Substitutions in a nanobody against an ACT domain-containing protein

The target is an ACT domain-containing protein from a freshwater metagenome.

Target sequence: MRSIGEAKTSYYLNLKVSDESGVLAAISNEFAKHDVSIQAVRQDGEGDAASLIIRTHEAPESRLRATVEALESMTAVREVLGVMRVEGAGA

Starting nanobody, numbered sequentially along the chain: QVQLVESGGGLVQPGGSLRLSCAASGSVGSISLAGWYRQAPGEQRESVASMDSSGSTDYADSVKGRFTISRDNAKNTVALQMNSLKPEDTAVYYCHAFIRRGGEIYEYWGQGTQVTVSS

Structure prediction before any mutation:
């Protein structure tokens, strides 16, 4: 019997960010504080509608949730546009 | 396949200096952001210094004026000059980089190198 709370998962995040240098560094630092590794980042959109699409490696869901909450309070992150759970071994 | 390899750690007395170096092996992409993190036992990993592709730097308040991050584009390396070291700088130091490959930016971490500042 498997509990979802015991399984690691990964997130796919869509973040609307400020158009300034240092945004990636600030976001990366927040992930590192929660011991959540980023797999890849892609910039989506142009101009003042740009966003960052972040895929994480697998991590306990509690750390992923804490990371998202911290991102929501960052000045560099204008809005968390979307969060999608991507099941690793359980999908 | 990209690997980050750190060197230059060790034991040093308070007030001393160390220079950490990090080389990206196997990389054919461009470094978007590179830097150093550290972690002492029982503490969260913290950013120490970073440099983006424009050369803009950022430092933790606790190391400003003492540490300097630099990049050697010819060798594809990132270095951290650490001066006026204090016992509270004792930690494992990790090289960190985002490397652009194609349309995406990938995150890499080194294995870490121990820095110990002890009288």
């Amino acid at each position: 019997m498997r509990s979802i709370g015991e399984a690691k998962t990964s997130y796919y995040l869509n973040l609307k960010v400020s158009d300034e240098s240092g945004v990636l560094a600030a976001i990366s630092n927040e992930f590192a504080k929660h011991d959540v590794s980023i797999q890849a980042v892609r910039q989506d959109g142009e101009g003042d509608a740009a966003s960052l699409i972040i895929r994480t490696h697998e991590a306990p869901e509690s750390r992923l949730r804490a990371t998202v909450e911290a991102l929501e309070s960052m000045t560099a992150v204008r809005e968390v546009l979307g969060v999608m759970r991507v099941e690793g071994a359980g999908a | 396949q990209v690997q980050l390899v750190e060197s230059g750690g060790g034991l040093v007395q308070p007030g001393g200096s160390l220079r950490l170096s990090c080389a990206a092996s196997g990389s054919v992409g461009s470094i978007s952001l590179a830097g150093w993190y550290r972690q002492a036992p029982g503490e969260q990993r913290e950013s120490v210094a970073s440099m983006d592709s424009s050369g803009s730097t950022d430092y933790a308040d606790s190391v400003k004026g003492r540490f300097t991050i630099s990049r050697d584009n010819a060798k594809n390396t990132v270095a951290l000059q650490m001066n006026s070291l204090k016992p509270e700088d004792t930690a494992v130091y990790y090289c960190h980089a985002f490397i652009r490959r194609g349309g995406e930016i990938y995150e890499y971490w080194g294995q870490g190198t121990q820095v110990t500042v002890s009288s």

All structures and effects described here are predictions from a structural model, unverified by measurement.

If the binder takes on Glu104 to Met, its engagement with the target will likely be severely impaired. In the starting design, this CDR3 glutamate forms a salt bridge with target Arg55 and rests against target Arg42. The variant cannot be placed reliably on the target, plausibly because neutral methionine offers these arginines no opposite charge. The starting design remains the template.

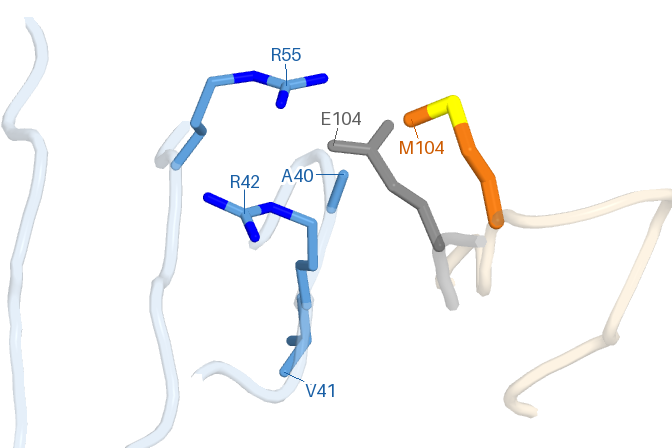
Glu104 to Met, overlaid on the template's pose near target Arg42 and Arg55, with the old side chain gray, the new one orange and target residues blue. Dashes in these pictures mark polar contacts in a single prediction; only those that persist from model to model count as bonds in the text.

Following Phe98 to Met, the complex shows greatly improved predicted binding. The CDR3 phenylalanine lies against target Leu24, Ser28 and Ile38, whereas methionine keeps only Leu24. Fewer contacts need not mean a poorer fit: a slender, flexible side chain may settle here more easily than a rigid ring. This variant becomes the template.

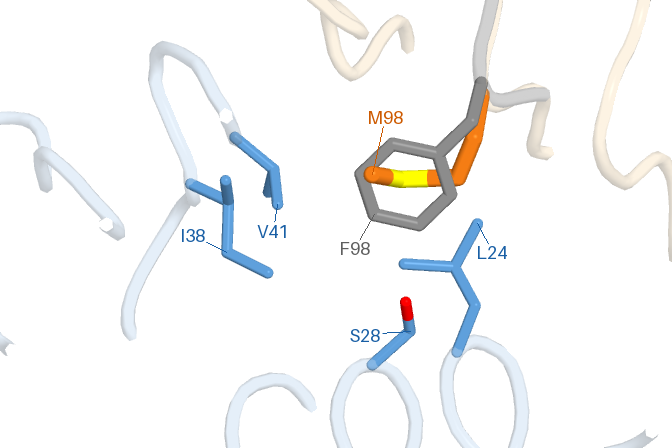
Phe98 to Met, with target Leu24, Ser28, Ile38 and Val41.

The model's verdict on Met98 to Phe, Glu104 to Pro and Glu107 to Phe is much weaker binding. In this template, binder Glu104 only grazes the target, while Glu107, also in CDR3, lies against target Ile38 and hydrogen-bonds to its backbone. No dependable pose emerges for the variant. Restoring Phe98 undoes the previous gain, proline constrains the loop and Phe107 cannot make that hydrogen bond, so any of them could contribute.

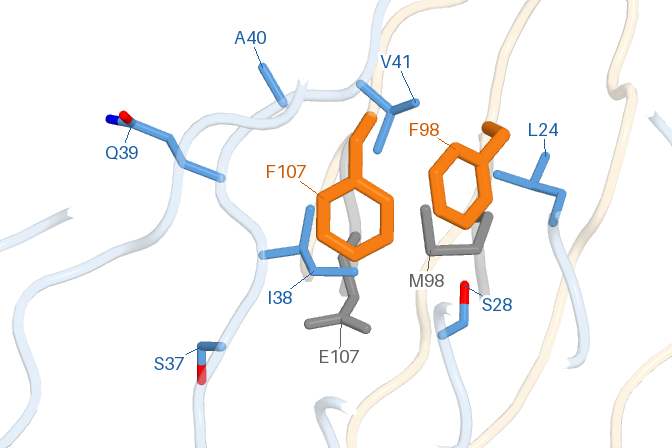
Met98 to Phe and Glu107 to Phe, with target Leu24, Ser28, Ile38 and Val41.

With Ser50 to Asp and Glu107 to Arg, engagement will likely be much poorer. Binder Ser50, in CDR2, just brushes target Ala25, and the variant has no trustworthy pose. Aspartate may be an awkward charge beside that nonpolar residue, and arginine may be too long to reproduce the glutamate's bond to target Ile38. Their effects cannot be separated.

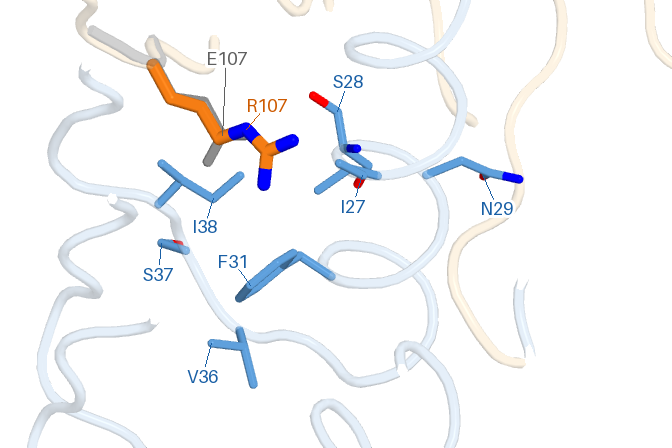
Glu107 to Arg, overlaid on the template's pose near target Ser28, Ser37 and Ile38.

After Tyr106 to Phe and Glu107 to Gln, both in CDR3, the complex is predicted to bind better. The ring at 106 still covers target Ala40 without its hydroxyl, and glutamine keeps both the packing and the backbone hydrogen bond at target Ile38, suggesting that a charge is unnecessary there. Elsewhere, binder framework Ser47 now meets target Asn29 and bonds to it through its own backbone. Neither substitution can take sole credit, and both enter the template.

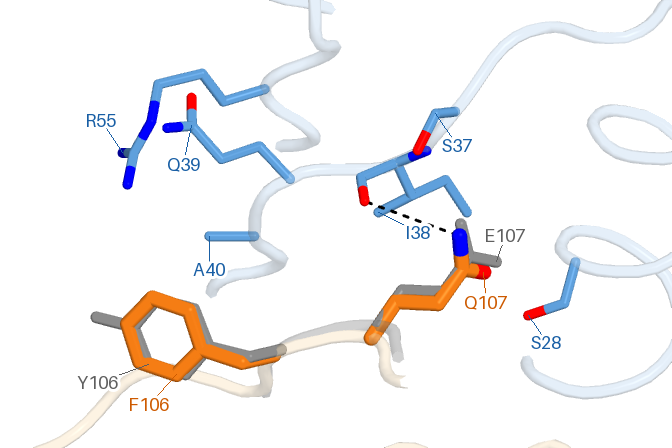
Tyr106 to Phe and Glu107 to Gln, with target Ile38, Gln39 and Ala40.

For Leu33 to Tyr, Phe106 to Asn and Gln107 to His, the model gives greatly impaired binding. Binder Leu33, in CDR1, normally sits against Leu24 and Ala25 of the target's helix. The variant's placement is too uncertain to read, but tyrosine could crowd that helix, asparagine removes the ring over target Ala40, and histidine may not reach the backbone of target Ile38.

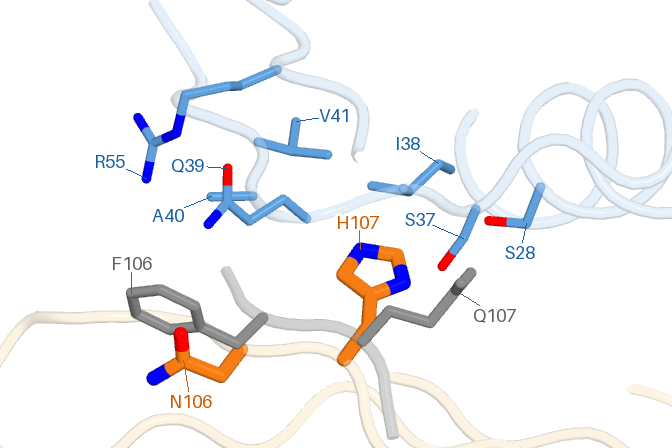
Phe106 to Asn and Gln107 to His, overlaid on the template's pose near target Ile38, Gln39 and Ala40.

If the binder takes on Glu104 to Gln, its engagement will likely be impaired. In the current template, the glutamate again pairs with target Arg55. Glutamine has nearly the same shape but only skims target Ala40, Val41 and Arg42, and the bond from binder Ser47 to target Asn29 also disappears. This points to the negative charge itself as useful, and Glu104 stays.

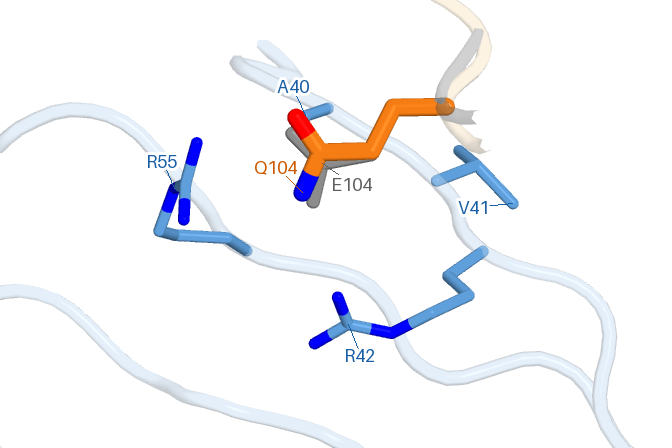
Glu104 to Gln, with target Ala40, Val41, Arg42 and Arg55.

Following Ser32 to Val, Arg101 to Ser and Ile105 to Met, the complex shows improved predicted binding. Binder position 32, in CDR1, remains at the fringe of target Leu24, and position 101, in CDR3, has no lasting contact either way. Met105 keeps the isoleucine's backbone-to-backbone hydrogen bond with target Val41 and adds packing against that strand residue, which binder Met98 now reaches too. This nonpolar cluster is a plausible source of the gain, though no substitution is tested alone. All three join the template.

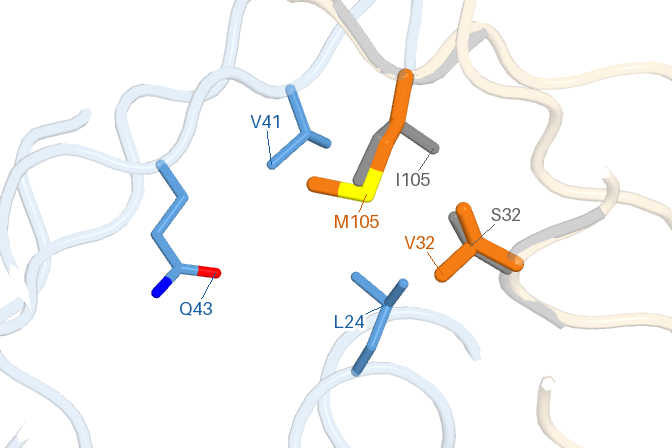
Ile105 to Met and Ser32 to Val, with target Leu24, Val41 and Gln43.

The model's result for Val32 to Ile, Met98 to Tyr and Glu104 to Gln is far weaker binding. Binder Ile32 loses its light touch on target Leu24, and Gln104 again gives up the salt bridge. Tyr98 meets target Leu24, Ser28 and Ile38 and hydrogen-bonds to Ser28, but lacks methionine's contact with Val41. Gln104 was already unfavorable alone, and the ring at 98 may add to the cost, as the earlier comparison with phenylalanine suggests.

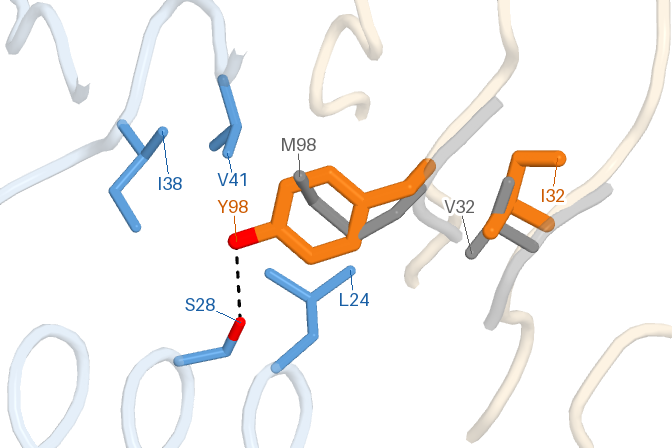
Met98 to Tyr and Val32 to Ile, with target Leu24, Ser28, Ile38 and Val41.

With Asp58 to Asn, engagement will likely be preserved. This CDR2 aspartate makes no persistent contact, and asparagine merely brushes target Gly22 and Ala25. The charge seems to matter little at this edge of the interface, and the template is unchanged.

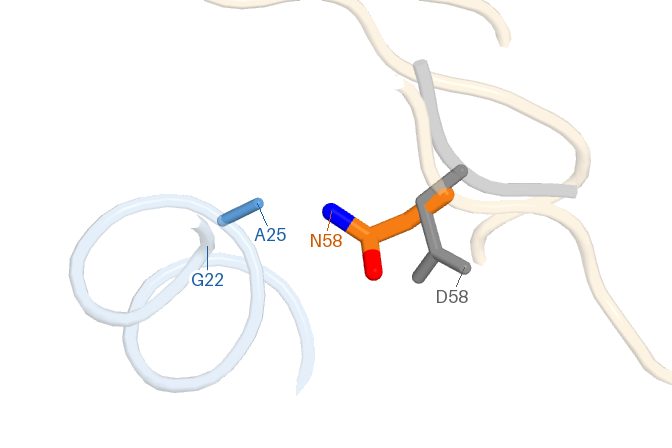
Asp58 to Asn, with target Gly22 and Ala25.

After Leu33 to Phe and Gly103 to Ala, the modelled complex binds less well. Binder Phe33 adds target Ser28 to the leucine's contacts, while Ala103, in CDR3, only grazes target Val41 and Arg42. Binder Met105 gains target Leu24, but Ser47 loses its hold on target Asn29, and framework Tyr37 shifts its hydrogen bond from that residue's backbone to its side chain. The larger ring may nudge the helix out of position, although the alanine could also alter the loop.

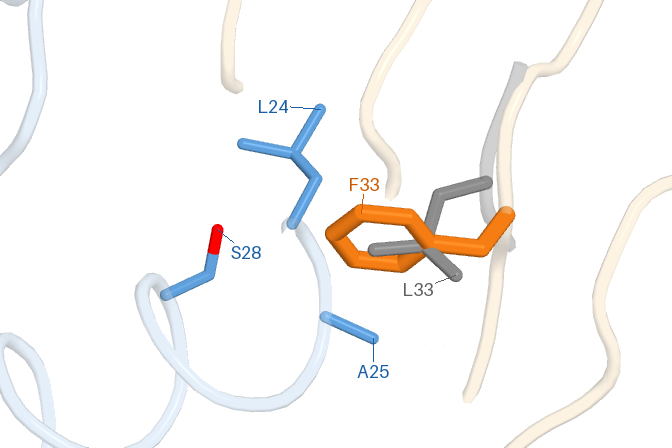
Leu33 to Phe, with target Leu24, Ala25 and Ser28.

For Asp52 to Gly and Phe106 to His, the model predicts a steep drop in binding. Glycine gives up the CDR2 aspartate's faint contact with target Ser21 and Gly22. Histidine hydrogen-bonds to the backbone of target Gln39 instead of covering Ala40, and the binder's pose shifts. A polar ring may be a poor replacement over alanine, though glycine could also loosen CDR2.

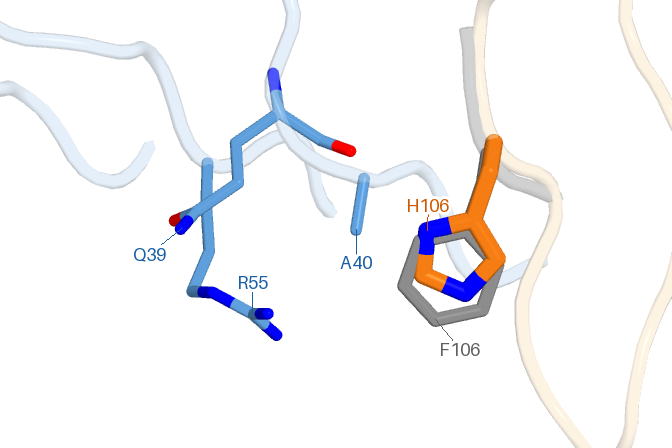
Phe106 to His, with target Gln39, Ala40 and Arg55.

If the binder takes on Ala34 to Val, its engagement will likely be about the same. Neither side chain at this CDR1 position contacts the target consistently, so the extra bulk appears tolerated without benefit. The template keeps alanine.

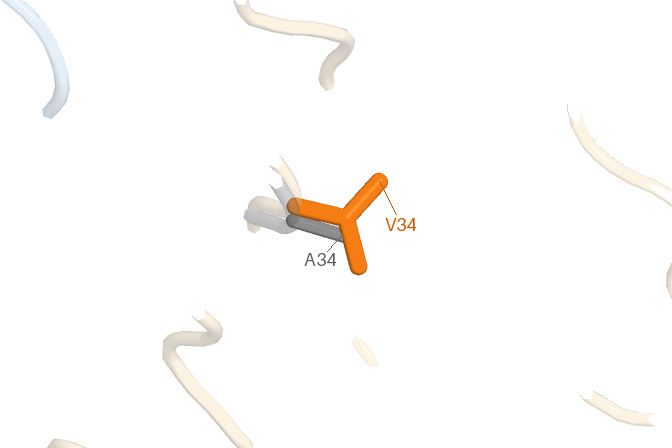
Ala34 to Val, with no target residue close enough to be drawn.

Following Val32 to Ile, Asp52 to Glu and Phe106 to Tyr, predicted binding is essentially unchanged. Binder Ile32 stays marginal to target Leu24, and Tyr106 covers target Ala40 as phenylalanine does. The longer Glu52 reaches the target's loop, resting on Ser21 and hydrogen-bonding to the backbone of Gly22. These additions bring no net gain, and none of the substitutions is kept.

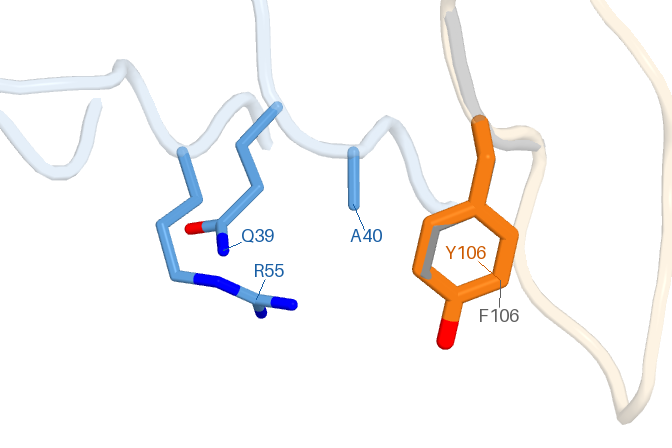
Phe106 to Tyr, with target Gln39, Ala40 and Arg55.

The model's verdict on Gln107 to Leu is severely impaired binding. Leucine still lies against target Ile38 but cannot hydrogen-bond to its backbone. Framework contacts also fall away: binder Tyr37 lets go of target Asn29, and binder Gln44 no longer rests against target Lys33. The polar tip at 107 therefore seems to help seat the wider interface, which packing alone does not achieve.

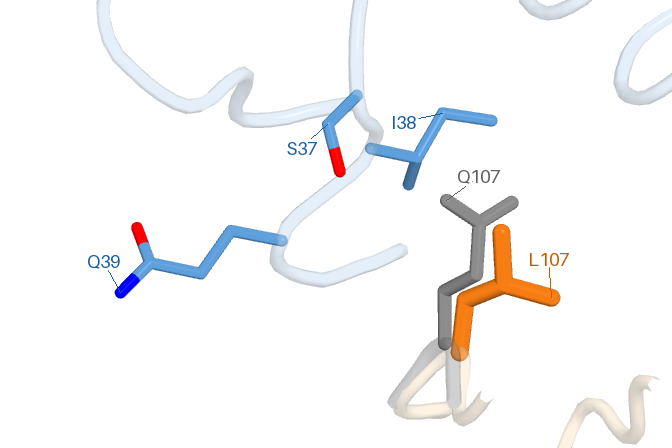
Gln107 to Leu, with target Ser37, Ile38 and Gln39.

With Phe106 to Thr, engagement will likely be weaker. Threonine no longer covers target Ala40 and makes only glancing contact with Gln39. Because alanine is so small, the binder probably needs a large side chain to fill the space above it. Phenylalanine stays in the template.

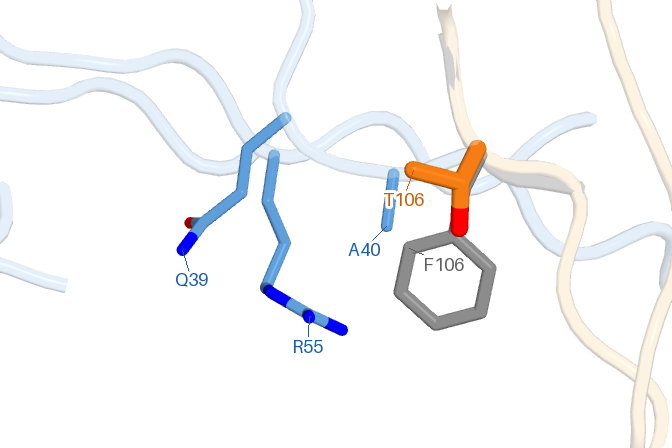
Phe106 to Thr, with target Gln39, Ala40 and Arg55.

After Val32 to Leu, Ser50 to Arg and Ser56 to Ala, the complex shows much poorer predicted binding. Binder Leu32 now presses against target Leu24, and Arg50 lies on target Ala25 and bonds to its backbone, while Ala56, in CDR2, loses a faint contact with target Ser21. Meanwhile, binder Leu33 loses target Leu24, Gln44 loses its packing against target Lys33, and Ser47 loses its bond to target Asn29. The bulkier side chains may win their contacts by displacing more useful ones.

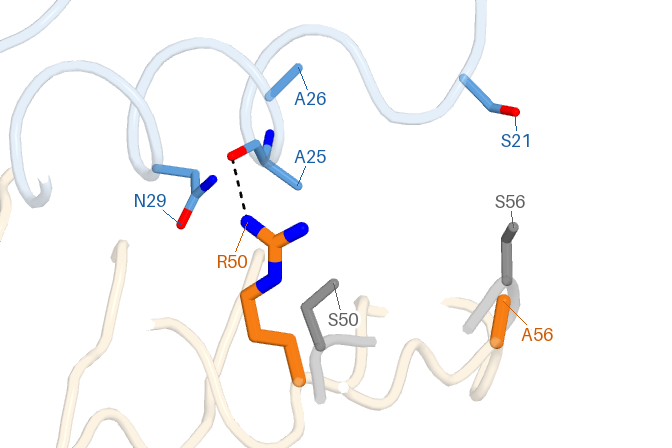
Ser50 to Arg and Ser56 to Ala, overlaid on no other design and shown with target Ser21, Ala25 and Asn29.

The best design overall carries Ser32 to Val, Phe98 to Met, Arg101 to Ser, Ile105 to Met, Tyr106 to Phe and Glu107 to Gln. It is predicted to bind far better than the starting design, with a confidently modelled interface.

Final sequence: QVQLVESGGGLVQPGGSLRLSCAASGSVGSIVLAGWYRQAPGEQRESVASMDSSGSTDYADSVKGRFTISRDNAKNTVALQMNSLKPEDTAVYYCHAMIRSGGEMFQYWGQGTQVTVSS

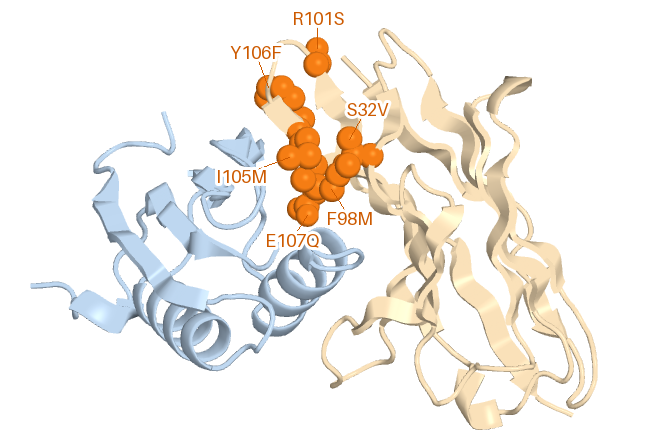
The whole final complex, with the target pale blue, the binder pale orange and side chains that differ from the start as orange spheres.

The predictions favor a binder whose CDR3 runs along the target's strand while CDR1 and the framework hold its helix. In CDR3, they favor flexible, nonpolar methionine at 98 against target Leu24 and Val41, and a negative charge at 104 for target Arg55. Position 105 pairs its backbone with target Val41, and methionine suits it, although it was tested only alongside other substitutions. Position 106 does best with phenylalanine or tyrosine over target Ala40, and 107 with glutamine or glutamate bonding to the backbone of target Ile38.

Along the helix, the predictions favor keeping binder Leu33 against target Leu24 and Ala25, along with the framework contacts: Tyr37 and Ser47 at target Asn29, Gln44 at target Lys33, and Tyr37 and Trp109 at target Ala32. Binder positions 34 and 58 tolerate the conservative substitutions tried.

They argue against an aromatic ring at 98, a neutral residue at 104, a small polar residue at 106 and a purely nonpolar one at 107. Rings at 33 and charged residues at 50 also look risky, though these appear only in combination. Above all, they discourage added bulk that gains a local contact while loosening the framework's hold on the helix.